The target is a CheW-like domain-containing protein from Pseudomonadota.

Target sequence: MSTAELPRQFLTFQLGGDMYAVGTGCVREIIEYGAVTSVPMLPPSIRGVINLRGAAVPVMDLGVRFHGRPTDVTRRSCIVVLEVQGGQRTQVLGVVVDAVSEVLEIGADAIEPAPDFGARVRTDFILGMAKQGDGFVILLNIERVLGEDDYQQLAAIPAA

Starting minibinder: QDPYKYGYGRLSPKSRIRLGKTFGLMYLNDPTERTRNQLMRLLAAASPEERRKVAEEVRKALQ

All structures and binding outcomes here are computed predictions, with no experimental measurements behind them.

## Variant 1

Once D2H, Y4N and L11R were introduced, the binder became a far weaker predicted binder, with no reliable placement on the target. Binder D2 had formed a salt bridge with target R53, Y4 had lain against target I31, G34, A35 and I50, and L11 against target V100. Polar replacements may have suited those hydrophobic contacts poorly. The starting design remained the parent sequence.

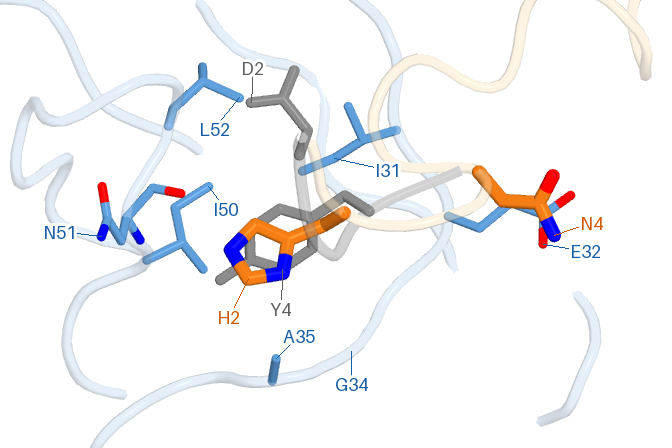
Y4N and D2H, overlaid on the parent pose near target I31, A35 and I50, with old side chains gray, new ones orange and target residues blue. Each close-up shows one of several predicted models, with close polar atoms joined by dashes; a bond that most other predictions lack is treated as absent in the text.

## Variant 2

Following Y4F, the complex showed essentially unchanged predicted binding. Without the hydroxyl, the binder's ring lost its hydrogen bonds to the backbone of target A35 and N51 and rested on target I31 and L52. The salt bridge from binder D2 to target R53 also disappeared, so these polar contacts seemed dispensable. The parent sequence kept Y4.

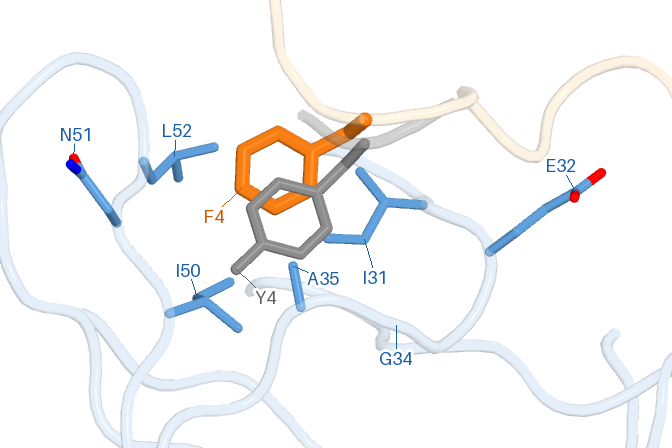
Y4F near target I31, A35, N51 and L52.

## Variant 3

With D2N, R18V and F23L, the modelled association deteriorated sharply, and the mutations were dropped. Binder R18 had hydrogen-bonded to the backbone of target V103, which a valine side chain cannot do, and F23 had covered target V27. D2N also removed the charge facing target R53. No dependable pose emerged to separate these effects.

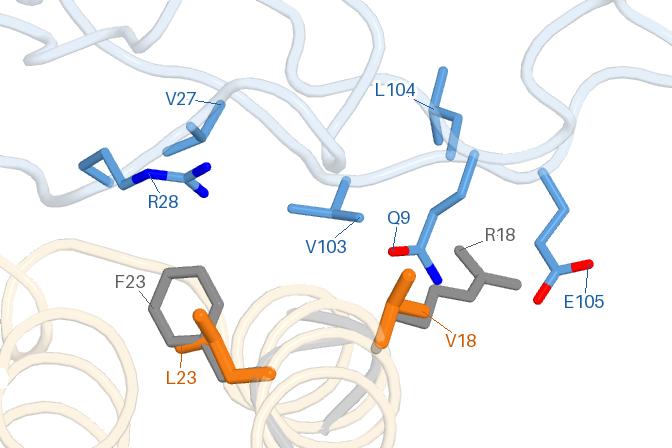
R18V and F23L, overlaid on the parent pose near target V27, V103 and E105.

## Variant 4

Y4L, Y8R and L19W rendered the binder much less potent in the prediction, leaving its position uncertain. Two aromatic contacts were replaced: binder Y4 against target I31, and Y8 against target E29 and I30. Tryptophan may also have been too bulky where L19 met target T24. The parent sequence stood.

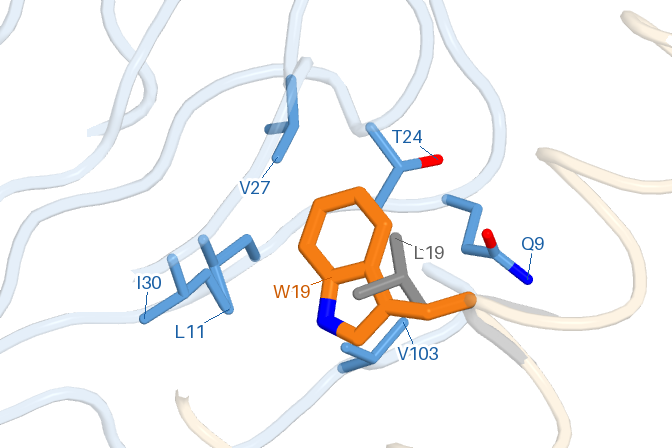
L19W, overlaid on the parent pose near target T24, V27 and I30.

## Variant 5

The takeaway for Y8L, L19F and T22S was that predicted binding deteriorated severely, so they were discarded. Binder T22 had hydrogen-bonded to target Q9 and T24, and serine keeps the hydroxyl but lacks a methyl for packing. As in variant 4, replacing Y8 and enlarging L19 accompanied the loss of a credible pose, though neither was tested alone.

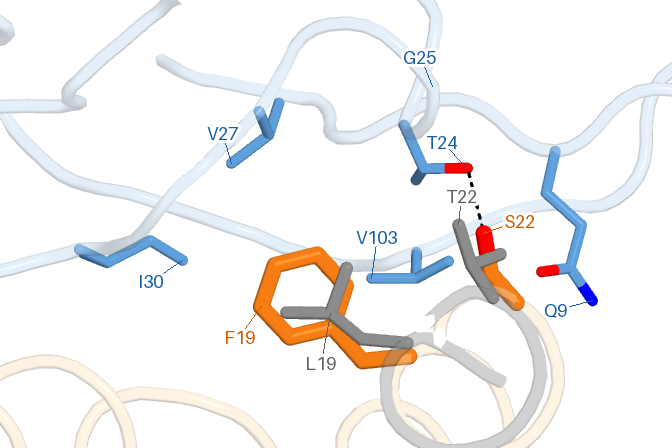
L19F and T22S near target Q9, T24 and V27.

## Variant 6

For M26R, the affinity prediction was an improvement over the parent sequence. Methionine had only grazed target G25, whereas arginine hydrogen-bonded to the backbone of target T24, G25 and V27. Its several donors probably suited the carbonyls around this short helix. Binder Y8 gained a backbone bond with target I30, while binder T22 and Q38 lost some hydrogen bonds. This variant became the parent sequence.

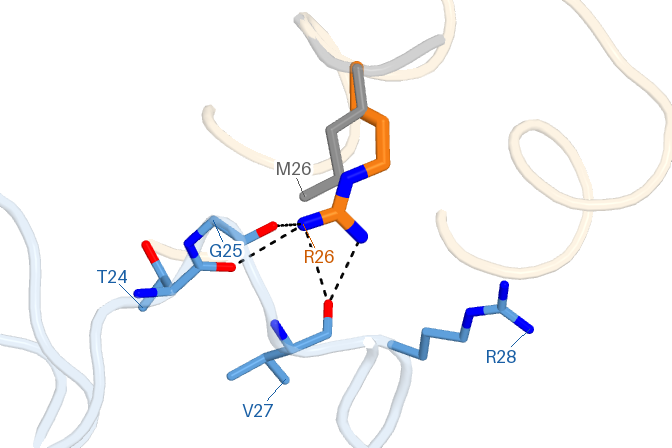
M26R near target T24, G25 and V27.

## Variant 7

Once G7R was introduced, the binder became a much weaker binder in the model. Arginine kept glycine's backbone pairing with target I30, added packing on target I30, I31 and C78, and formed a salt bridge with target E32. However, binder R10 lost its own bridge to E32, and binder Y8 its bond to I30. The new contacts apparently came at the expense of existing ones, and G7 stayed.

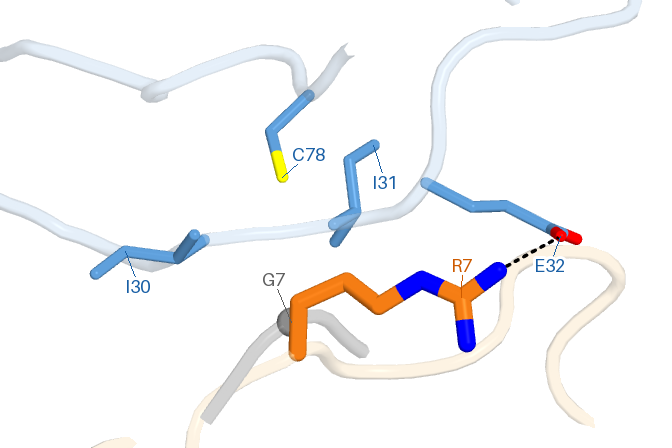
G7R near target I30, I31, E32 and C78.

## Variant 8

Following N29K, Q38E and R41H, the complex showed improved predicted binding. Binder E38 added a salt bridge to target R28, despite lying near target E29. H41 gave up arginine's bridge to E29 but removed a positive charge beside target R53. Binder position 29 made no lasting contact before or after. Better charge matching plausibly helped, though no mutation was isolated, and all three entered the parent sequence.

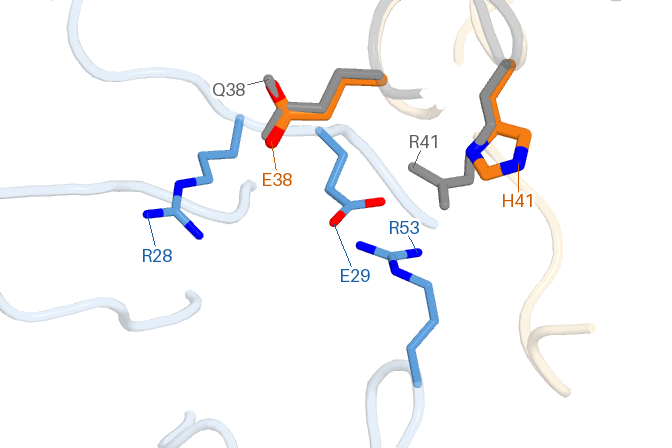
R41H and Q38E near target R28, E29 and R53.

## Variant 9

With G7R on this new parent sequence, the modelled association deteriorated. Binder R7 again took over target E32 from R10, which also stopped packing on target R76. The two binder arginines seemed to compete for one carboxylate, and the mutation was not kept.

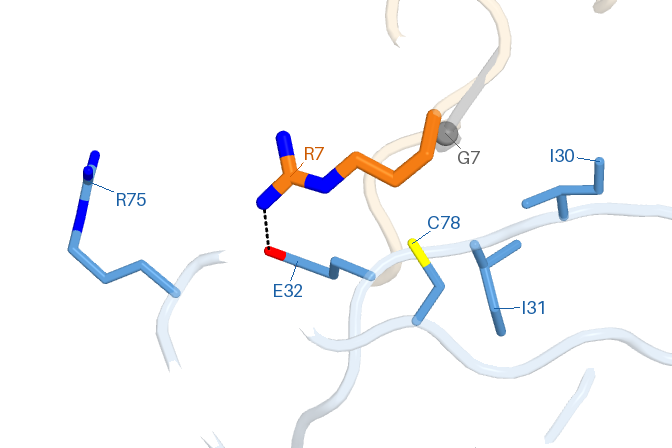
G7R near target I30, E32, R75 and C78.

## Variant 10

S15E, F23L and R26E rendered the binder far less potent by prediction, with no trustworthy pose, and were rejected. Binder S15 had hydrogen-bonded to target E102, which glutamate would be expected to repel. E26 could not supply arginine's donors to the target backbone, and L23 offered target V27 less surface than phenylalanine.

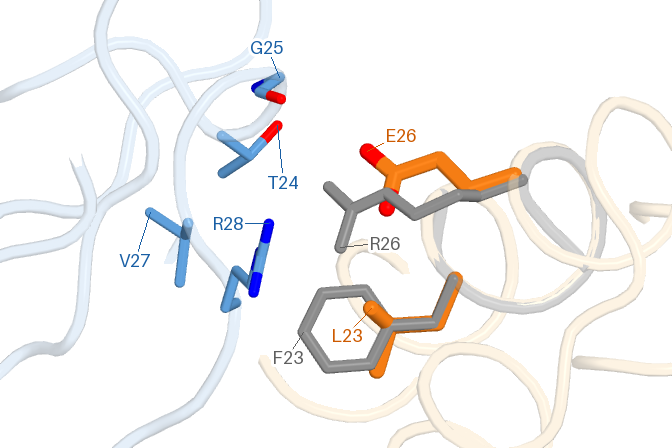
R26E and F23L, overlaid on the parent pose near target T24, G25 and V27.

## Variant 11

The takeaway for G7Q was that predicted binding deteriorated. Glutamine packed on target I30, I31, E32 and C78, and binder R10 again lost E32. Even a neutral side chain could thus displace R10, here without supplying a replacement salt bridge. The parent sequence kept glycine.

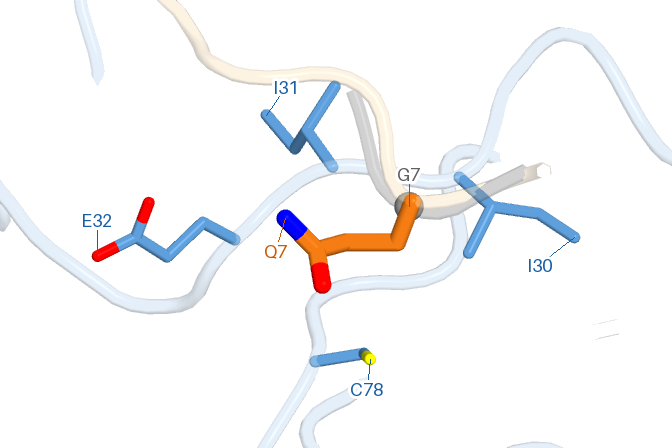
G7Q near target I30, I31, E32 and C78.

## Variant 12

For R10I, S12L and R34Y, the affinity prediction was a steep decline, with the binding mode unresolved. Binder R10 had bonded to target E32 and the backbone of R75 and R76, and binder S12 to target E102. Aliphatic side chains can do neither. Any benefit from removing binder R34's charge beside target R28 was hidden, and nothing was carried forward.

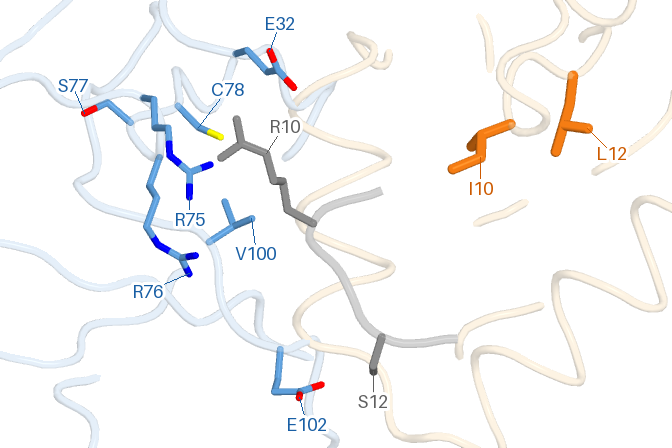
R10I and S12L, overlaid on the parent pose near target E32, R75, R76 and E102.

## Variant 13

Once S15V was introduced, the binder became a far weaker predicted binder. Serine had hydrogen-bonded to both target E102 and the backbone of V103, whereas valine merely leaned on E102. Binder S12 also lost its bond to E102, and binder R18 its bond to target Q9. This single mutation suggested that a small hydroxyl side chain organized the local network, and S15 stayed.

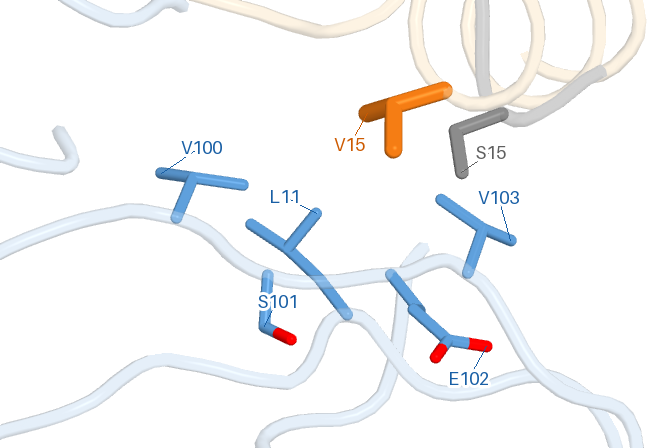
S15V near target E102 and V103.

## Variant 14

Following G7L, E38Y and A45Y, the complex showed greatly impaired predicted binding and could not be reliably placed. Leucine added bulk near target E32 without a compensating charge, and Y38 could not form glutamate's salt bridge to target R28. Binder A45 had made no persistent target contact. The parent sequence was retained.

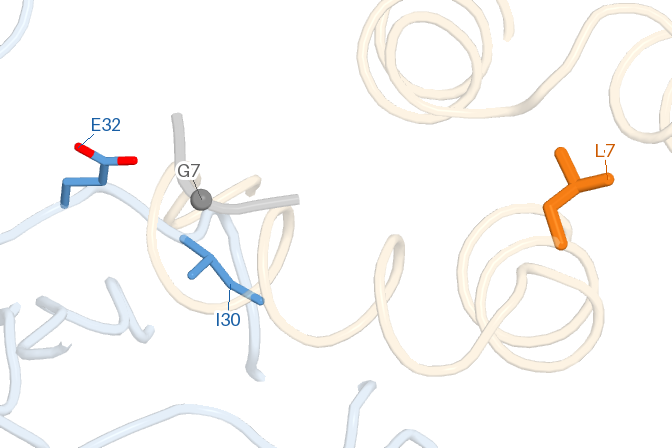
G7L, overlaid on the parent pose near target I30 and E32.

## Variant 15

With S15M, R18I and E38Q, the modelled association deteriorated drastically, leaving no convincing pose. The mutations removed the binder side chains that hydrogen-bonded to target E102 and V103, and neutralized the partner of target R28. Given variant 13, losing S15 may have been enough. None was kept.

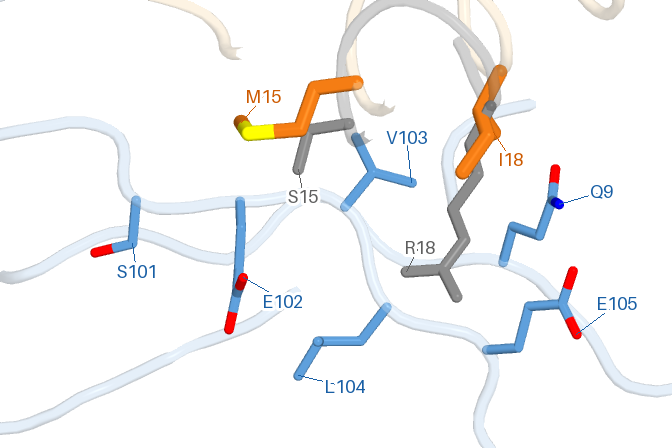
S15M and R18I near target Q9, E102, V103 and E105.

## Variant 16

D2E, R10Q and R26P rendered the binder much less potent in the prediction, with its position undetermined, and were set aside. E2 preserved the charge facing target R53, but Q10 lacked arginine's charge and reach toward target E32, R75 and R76. Proline could not reproduce R26's hydrogen bonds and may have distorted the binder's first helix.

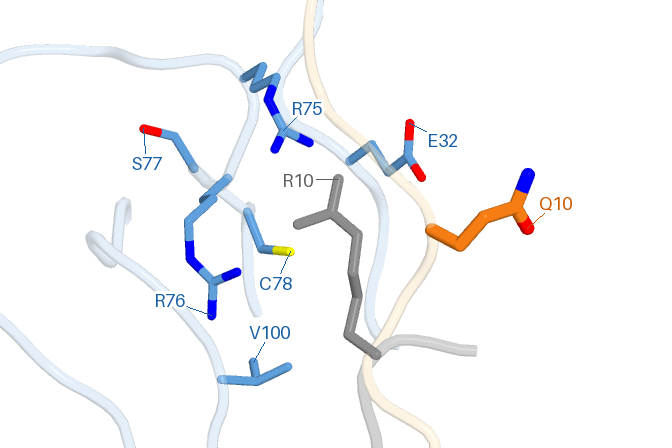
R10Q, overlaid on the parent pose near target E32, R75 and R76.

## Variant 17

The takeaway for G7R, G9D and M40E was that predicted binding improved, and all three were kept. Binder R7 again took the salt bridge to target E32, while R10 kept its backbone bonds to target R75 and R76 but sat near R76's like charge. Neither D9 nor E40 made steady target contacts, so the contacts did not explain why this differed from G7R alone. Binder D9 might have offset the neighbouring arginines' charge, but that was untested.

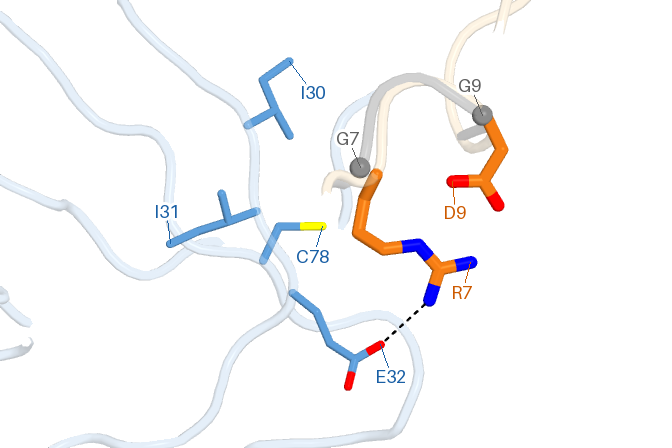
G7R and G9D near target I30, I31, E32 and C78.

## What this target wants

The best design was variant 17, carrying G7R, G9D, M26R, N29K, Q38E, M40E and R41H. Its interface was modelled with confidence, and its predicted binding was far better than the starting design's.

Final sequence: QDPYKYRYDRLSPKSRIRLGKTFGLRYLKDPTERTRNELEHLLAAASPEERRKVAEEVRKALQ

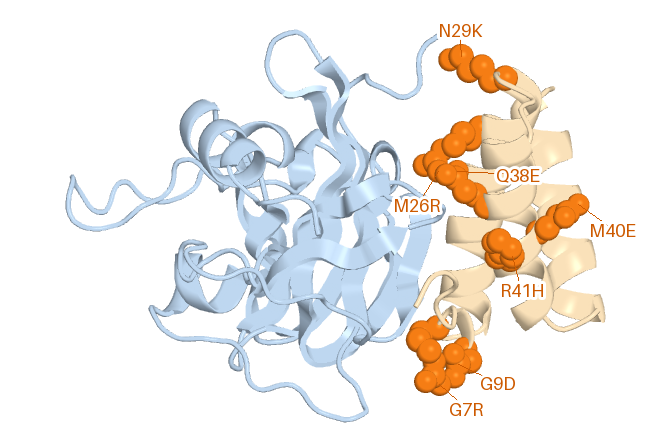
The whole final complex, with the target pale blue, the binder pale orange and side chains changed from the start as orange spheres.

The predictions favor a binder loop whose residues 5 and 7 pair backbones with target E32 and I30, flanked by aromatics at 4, 6 and 8. Position 4 accepted tyrosine or phenylalanine. They also favor an arginine bridging to target E32, with R10 reaching the backbone of target R75 and R76.

In the binder's first helix, the clearest preferences, each isolated by a single mutation, were serine at 15 for target E102 and V103, and arginine at 26 for the target backbone at T24, G25 and V27. Combined mutations gave weaker support for keeping R18, T22 and hydrophobic L11, L19 and F23, and for placing glutamate at 38 opposite target R28, with no arginine at 41 beside target R53.

The predictions argue against replacing the binder's hydrogen-bonding side chains with hydrophobic ones, or facing target E102 with an acid. They also discourage enlarging binder position 7 on its own: every such variant added contacts yet fared worse, and arginine there was favored only alongside G9D and M40E.